The starting design was a 121-residue nanobody modelled against an archaeal DNase, with all three of its complementarity-determining regions (CDRs) touching the enzyme. All structures and outcomes described here were computed, and none was tested experimentally.

Target sequence: MEYRSMPYPIIDSHCHLDFPKFNRDREETILRAREAGVVGMVNSGISLKGNRISLELAEKNEDIYVALGLSPDIGRGGEDKEINAILAQIEENAEKAVGIGEAGLDFQDCKTNEERERQTAAFKKVIELAKDLDKPLIVHARQAEAEVLKLVKGVNTVIYHCYSGPVETMREIVDMGYYISLATLVCFSEHHQTLAEAVPLENLLLETDSPFLSPRKGRNEPAFIVDSVPVVAQLKDMEPAEIAKSTTENARRAFSI

Starting nanobody: QVQLQESGGGLVQPGGSLRLSCAASGRISSDELMSWFRQAPGKEREFVATATRKRGFAFYADSVQGRFTVSRDNAKNTVYLQMNSLKPEDTAVYYCAIVSVRDPYERAEYWGQGTQVTVSS

Modelled complex:
């Protein structure tokens, strides 16, 4: 197996190792990632419990970095008390985190304007916290990519995780100096392959979004990020080593790691 | 909403070759793939191979890697499976399927009728 004998240092910019789907083999999953050449994993919490587990993972593992977030689901439908508790948790633990997120807007899941307004209000509170703490903001945007961009202006560093939106909006994001992260979905999706061709290399990050979007049968995991590298390399007419190096350097710059 | 028609199955000796075809009628969305699955007697259907529409990236099950080649003719809306070095273990009904790019290995939205491949001396 070629990837077993030639690990390129690579960073998975977005994963959810805190999710219950990893409870039975989380440690082994991390070891497989290291064997595959993954030198860093940015684990994004989305809830009070998920953020706590993610902080613990980063404490125990020098190559796991934590982002502390508030999911669009909780922003849409959560109690104010829960939202405020998550915001307080983020502020209290910010020095341990490389970023704030995942947070954002998912208008695919909002059925009413009221739901969109609640979700937007929660997201604005996360944005203000990211500005106040001067931390990178990791955003979720679904059917809301341009709306997110309007809201995040003024944040120094923004990462659109698992970007799936239009090429034109991606150009606007890049023009702001922000990052586009492509998930392992790039292996199969014509649209994401078009995004990979179009995004400037200096703005590109790679991620798995584990446990979701597996490029292999079964559950996704950070080790499988290596499957995206040859695909992106071919799409950009570049060597795989160059893609791995550049996206790793971009992630280190974006997250100050 | 899409109709899939497989052809090219048959009886072949171990070490032989077959070429399967699957023609699609109707529109396949940009977030879907045409894929090959197979079902051996007494077993679950399993993924075999797929190719992306525009750029032709190909992905294979471990059991067929290096022996099978998937390709597309986009003008004819047709996917092919060239099967070389066939083994008795490749004996199965081979299905063409439409799958989501988000979960291409597990379940399909649409299935063809299938074509029998039998590898036997």
């Amino acid at each position: 197996m070629e990837y077993r004998s030639m690990p390129y240092p690579i960073i998975d910019s977005h994963c959810h190792l805190d999710f219950p789907k990893f409870n039975r083999d989380r440690e082994e999953t991390i070891l497989r990632a290291r064997e595959a050449g993954v030198v860093g994993m940015v684990n994004s919490g989305i809830s009070l419990k998920g953020n706590r587990i993610s902080l613990e993972l980063a404490e125990k593992n020098e190559d796991i970095y934590v982002a502390l977030g508030l999911s669009p689901d909780i922003g849409r439908g959560g109690e104010d008390k829960e939202i405020n508790a998550i915001l307080a948790q983020i502020e209290e633990n910010a020095e341990k985190a490389v970023g704030i997120g995942e947070a954002g807007l998912d208008f695919q899941d909002c059925k009413t304007n009221e739901e969109r307004e609640r979700q937007t209000a929660a997201f604005k509170k996360v944005i203000e916290l990211a500005k106040d703490l001067d931390k990178p903001l990791i955003v979720h945007a679904r059917q809301a990519e341009a709306e997110v961009l309007k809201l995040v202006k003024g944040v120094n560093t923004v990462i659109y995780h698992c970007y799936s939106g239009p090429v034109e909006t991606m150009r606007e994001i890049v023009d702001m100096g922000y990052y586009i992260s492509l998930a392992t979905l790039v292996c199969f999706s014509e649209h994401h392959q078009t995004l990979a061709e179009a995004v400037p290399l200096e703005n590109l990050l790679l991620e798995t979004d584990s446990p979701f979007l597996s490029p292999r049968k079964g559950r996704n995991e950070p080790a499988f990020i290596v499957d995206s590298v040859p695909v992106v390399a071919q799409l950009k007419d570049m060597e795989p080593a160059e893609i791995a190096k550049s996206t790793t350097e971009n992630a280190r710059r974006a997250f100050s790691i | 909403q899409v109709q899939l028609q497989e052809s090219g199955g048959g009886l072949v000796q171990p070490g032989g070759s077959l070429r399967l075809s699957c023609a699609a009628s109707g529109r396949i969305s940009s977030d879907e793939l045409m894929s090959w699955f197979r079902q051996a007697p007494g077993k679950e259907r399993e993924f075999v191979a797929t190719a992306t529409r525009k750029r032709g990236f190909a992905f294979y099950a471990d059991s067929v890697q290096g022996r099978f080649t998937v390709s597309r003719d986009n003008a004819k809306n047709t996917v092919y499976l060239q099967m070389n070095s066939l083994k008795p273990e490749d004996t199965a009904v081979y299905y063409c399927a439409i799958v989501s790019v988000r979960d291409p290995y597990e379940r399909a939205e649409y299935w063809g009728q299938g074509t029998q491949v039998t590898v036997s001396s």

Numbering runs sequentially along each chain, without an antibody scheme, so residues numbered above 121 are always the target's. The interface centred on target F188, surrounded by binder L33, T52, F59, V101, P104 and Y105. On one side, CDR2 met the target's acidic E190 and E197 and laid F57 against Q193, V231, Q234 and L235. On the other, Y105 of CDR3 rested along the target loop from P215 to K217. Each new design was made from, and compared with, the best so far, called the working design.

With T52M+F57S+V101T+P104Y in place, the binder was predicted to bind far worse. Three of the replaced residues had touched target F188, while serine removed the aromatic ring of F57. No reliable pose emerged, and the loss could not be assigned to any one change.

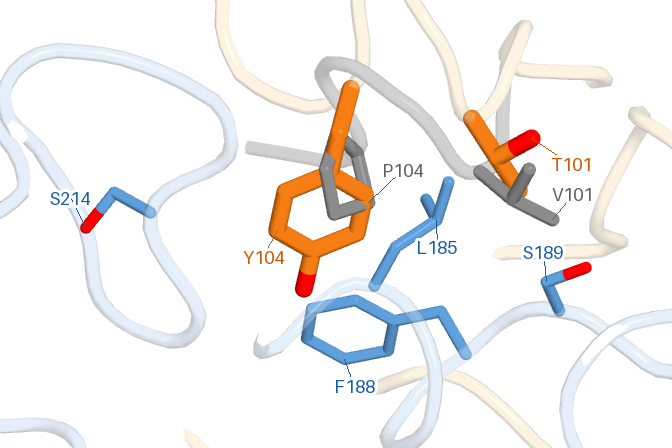
V101T+P104Y laid onto the earlier pose near target L185, F188 and S189, with old side chains gray, new ones orange and target residues blue. The close-ups each come from a single predicted structure, whose polar contacts are dashed; only those that persist from model to model count as bonds in the text.

For S29G+A58T+A108V, the predicted outcome was a gain of affinity, and this became the working design. None of these positions, one in each CDR, held a steady target contact before or after. An effect on loop shape was possible, but the contacts did not explain the gain.

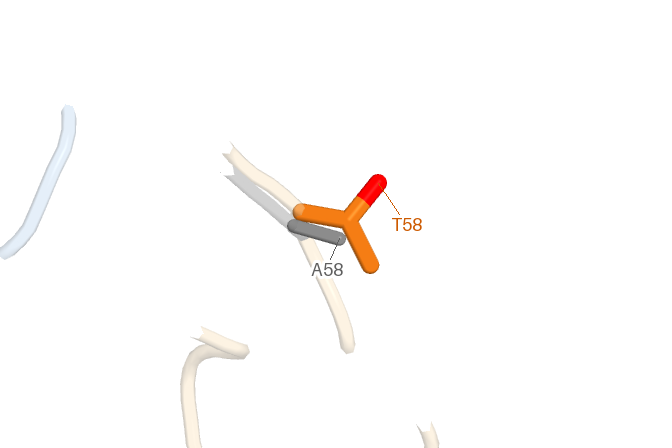
A58T, with no target residue close enough to be drawn.

T52V+R102Y+P104R sent predicted binding far below that of the working design. Binder T52 and P104 had rested on target F188, and R102 on L185 and L213, close to the like charge of target R142. Tyrosine removed that charge, but the variant could not be placed with confidence, leaving its contacts unknown.

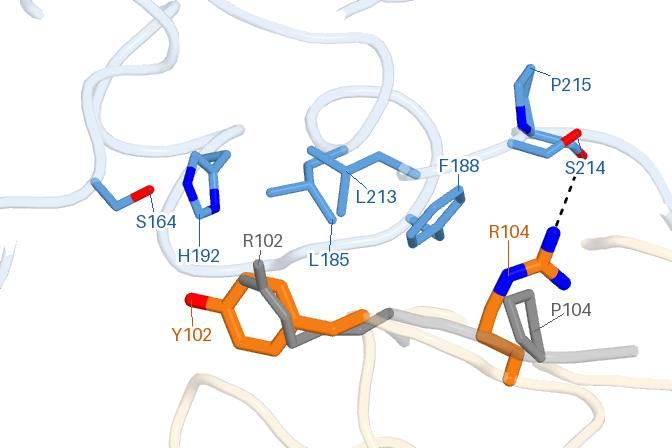
R102Y+P104R near target L185, F188, L213 and P215.

P104R alone rendered the modelled binder far less sticky. Arginine still touched target F188 and formed a hydrogen bond to the backbone of P215, but binder Y105 lost its own bond to that backbone, along with its packing against F188 and P215. Proline, whose ring restricts the backbone, may have held CDR3 in a shape that seated the tyrosine.

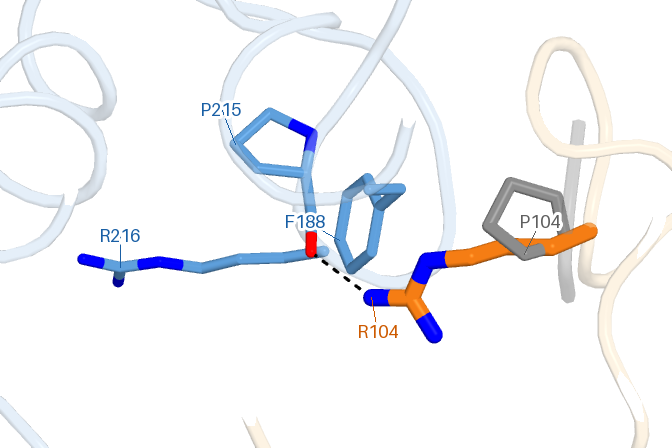
P104R beside target F188, P215 and R216.

With R55G in CDR2, the binder was expected to bind better, and the change was carried forward. Arginine had lain against target Q193 and L235, with a hydrogen bond to T194 and a salt bridge to E197. Glycine gave these up but bonded to Q234 through its backbone, while binder K54 gained packing against Q193 and T194, and R53 paired with E190. Its small size and flexibility probably let the loop settle more favorably.

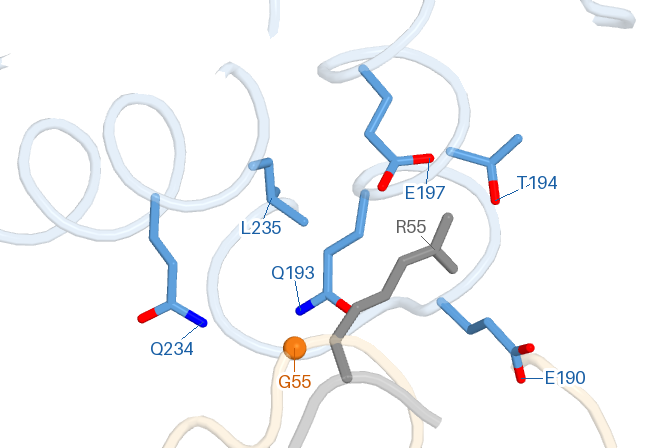
R55G among target Q193, T194, E197, Q234 and L235.

The prediction for V99T+V101A+D103N+R107D was a gain of affinity, and all four CDR3 changes entered the working design. Only position 101 steadily touched the target, where alanine kept valine's contacts with F188 and S189 but no longer reached L185. A methyl group apparently sufficed there, although the contacts did not reveal the source of the gain.

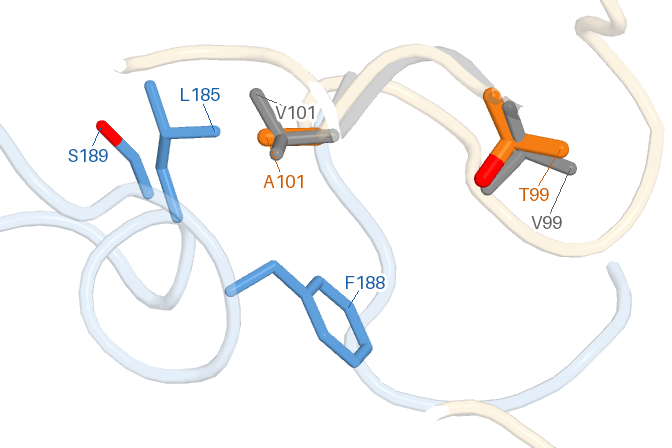
V101A+V99T, shown with target L185, F188 and S189.

G55D took predicted binding sharply down. Glycine's backbone hydrogen bond to target Q234 disappeared, and aspartate only grazed that residue. Like arginine before it, aspartate may have disfavored the backbone shape needed for this bond, and its negative charge was probably also unwelcome near target E197.

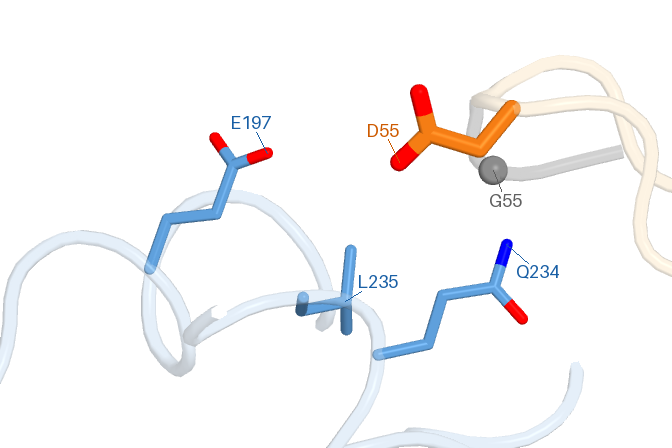
G55D near target E197, Q234 and L235.

P104D made the binder much less adherent in the prediction. Proline's contact with target F188 gave way to a model with no dependable pose. Both charged replacements had now fared badly on their own, consistent with a need for a rigid, nonpolar residue beside that aromatic ring.

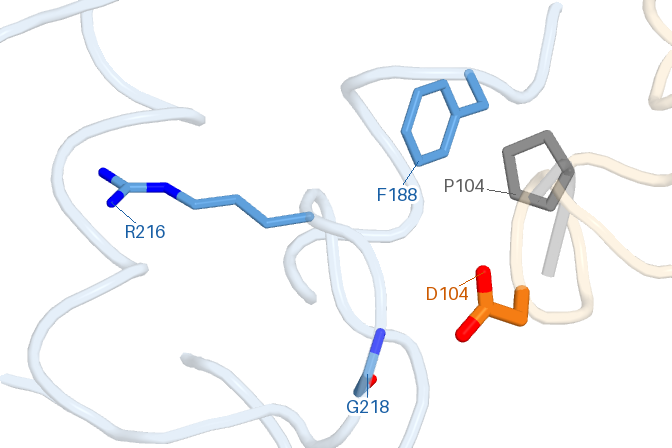
P104D laid onto the earlier pose, with target F188, R216 and G218.

Carrying D31G+F59T+A101L+Y105Q, the binder was computed to bind far worse. In the working design, D31 of CDR1 formed a hydrogen bond with target S189, and the other three residues all touched F188. Removing two aromatic rings plausibly opened this cluster, but the pose was uncertain and the four effects could not be separated.

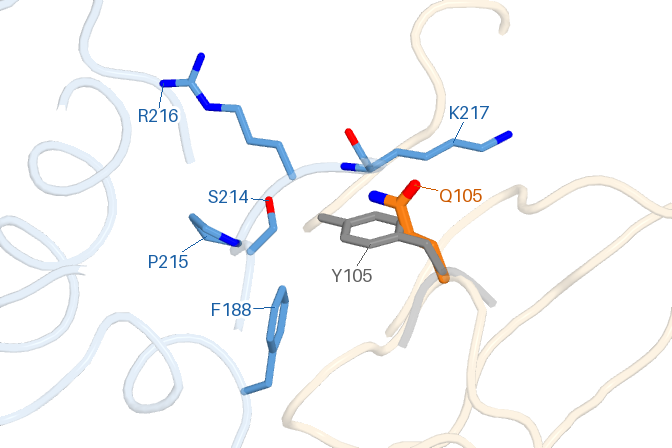
Y105Q laid onto the earlier pose, beside target F188, P215, R216 and K217.

For K54S, the predicted outcome was a large loss of affinity. The lysine had stretched across target E190, Q193, T194 and L235 and formed a salt bridge with E197. Serine made hydrogen bonds only to E190, and binder G55 lost its bond to Q234. These short polar contacts apparently could not replace a side chain that supplied both a long packing surface and a complementary charge.

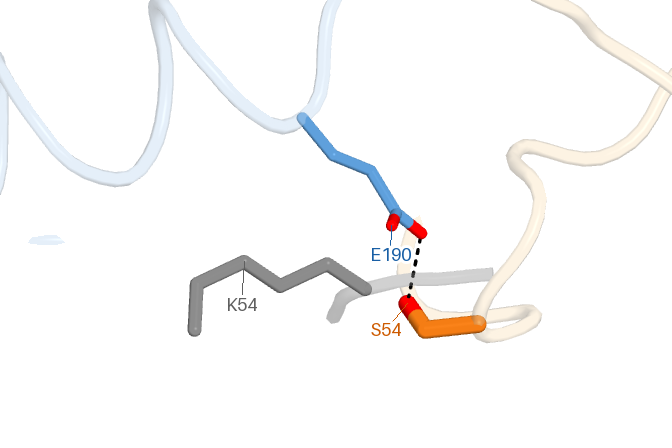
K54S beside target E190, with the old binder laid onto the new pose.

T52H+R53G+P104L lowered predicted binding steeply. It put larger residues at two positions that had touched target F188 and removed the arginine that paired with E190. Crowding, the missing salt bridge or a looser CDR3 could each have contributed, but there was no trustworthy pose to distinguish them.

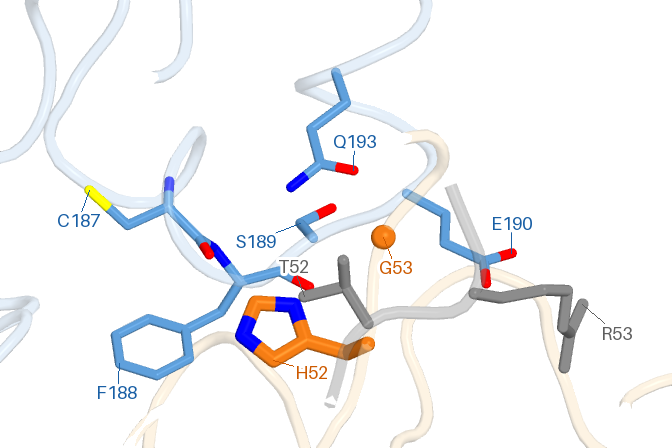
T52H+R53G near target F188, S189, E190 and Q193.

L33V+F57T+R102Q+P104I left the modelled binder with a far weaker hold. The shorter V33 scarcely reached target F188, and T57 only brushed the surface where phenylalanine had packed. Q102 retained the contacts with target L185 and L213 without the like charge, but any benefit was outweighed. I104 still met F188, yet binder Y105 lost that contact, as it had with P104R.

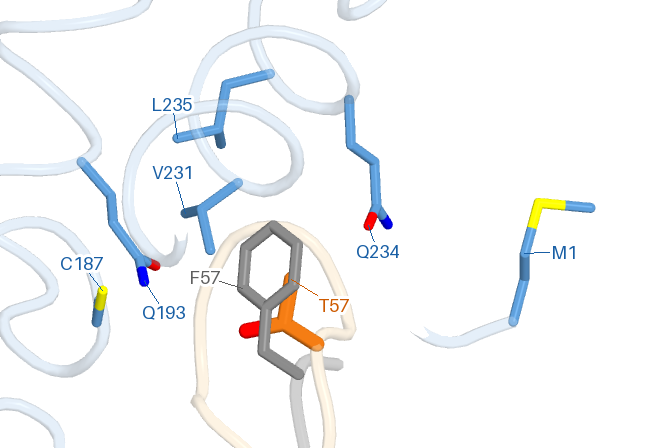
F57T among target C187, Q193, V231, Q234 and L235.

With L33I+G55H+T58I+P104I in place, the binder was predicted to bind much worse. I33 and I104 both kept contact with target F188, and position 58 still had no steady partner. Histidine exchanged glycine's bond to Q234 for packing against Q193, E197 and L235, the very residues with which binder K54 lost contact. This suggested competition between neighbors for one site, although the histidine's effect was not isolated.

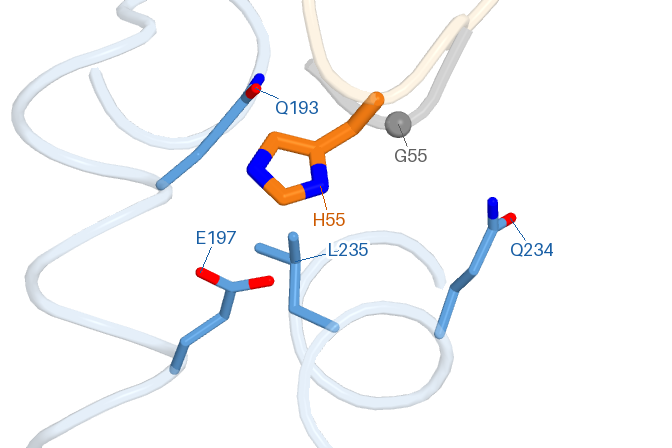
G55H beside target Q193, E197, Q234 and L235.

The computed result for R53G+T58K+A101V+N103Y was a large loss of affinity, with no convincing pose. Binder positions 58 and 103 had made no steady contacts, and valine had been accommodated at 101 in earlier designs. Loss of the R53 salt bridge to target E190 was therefore a reasonable suspect, but an unproven one.

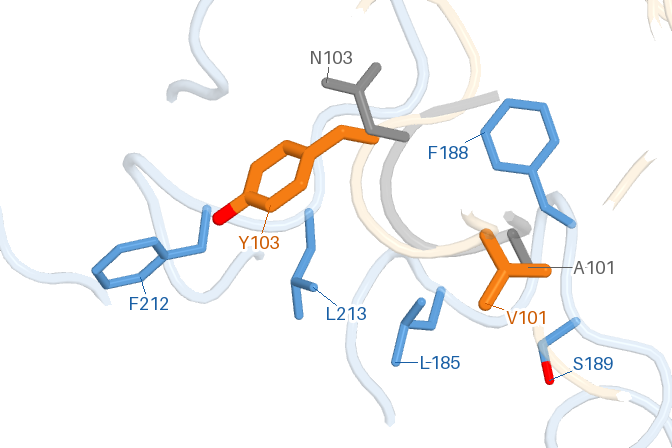
A101V+N103Y near target L185, F188, S189 and L213.

F59Y+R102Y+Y105R brought predicted binding down relative to the working design. Y59 preserved the packing against target C187 and F188 and added a hydrogen bond to the C187 backbone, while Y102 still met L185 and L213. R105, however, lost F188 and P215 and touched only R216 and K217, both positively charged like itself. The contacts thus pointed to position 105, though it was not changed alone.

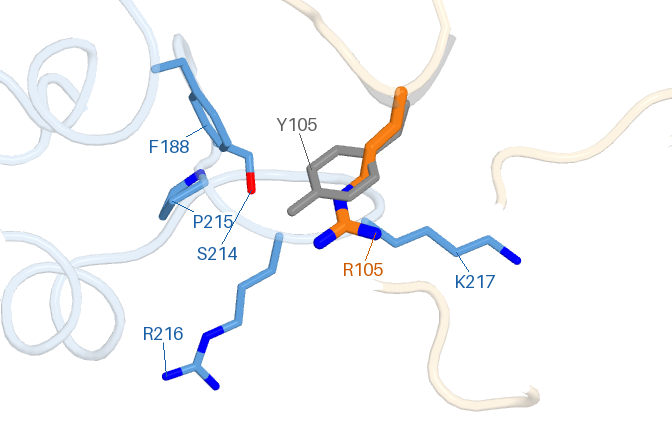
Y105R beside target F188, P215, R216 and K217.

The best design overall combined S29G+R55G+A58T+V99T+V101A+D103N+R107D+A108V. It had a confidently modelled interface and was predicted to bind far better than the starting nanobody.

Final nanobody: QVQLQESGGGLVQPGGSLRLSCAASGRIGSDELMSWFRQAPGKEREFVATATRKGGFTFYADSVQGRFTVSRDNAKNTVYLQMNSLKPEDTAVYYCAITSARNPYEDVEYWGQGTQVTVSS

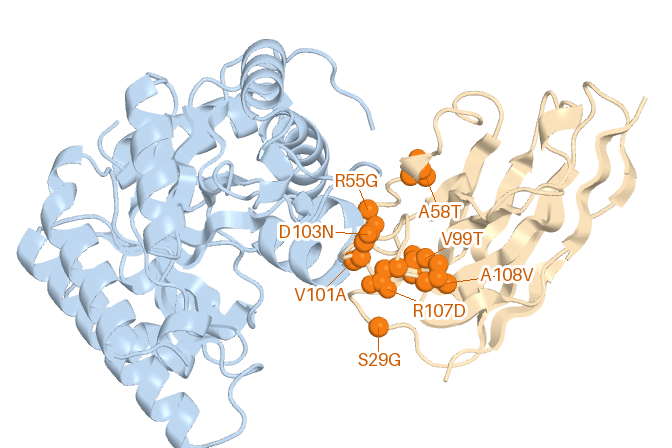
The whole final complex, with the target pale blue, the binder pale orange and side chains that differ from the start as orange spheres.

Taken together, the predictions favored a binder that enclosed target F188 with largely nonpolar surfaces: aliphatic L33, small T52 and A101, aromatic F59 and Y105, and rigid P104, with Y105 also bonding to the target backbone at P215. Against the target's helices, they favored long, positive side chains at binder positions 53 and 54 to meet E190 and E197, glycine at 55 and an aromatic ring at 57. Binder S30 and D31 added hydrogen bonds to the E190 backbone and to S189, respectively.

The firmest evidence, from single changes, argued against shortening K54 to serine or putting a charged residue in place of G55 or P104. Combined changes more tentatively disfavored removing R53 or the aromatic rings. New contacts were no guarantee of better predicted binding, particularly when a neighboring residue lost its own.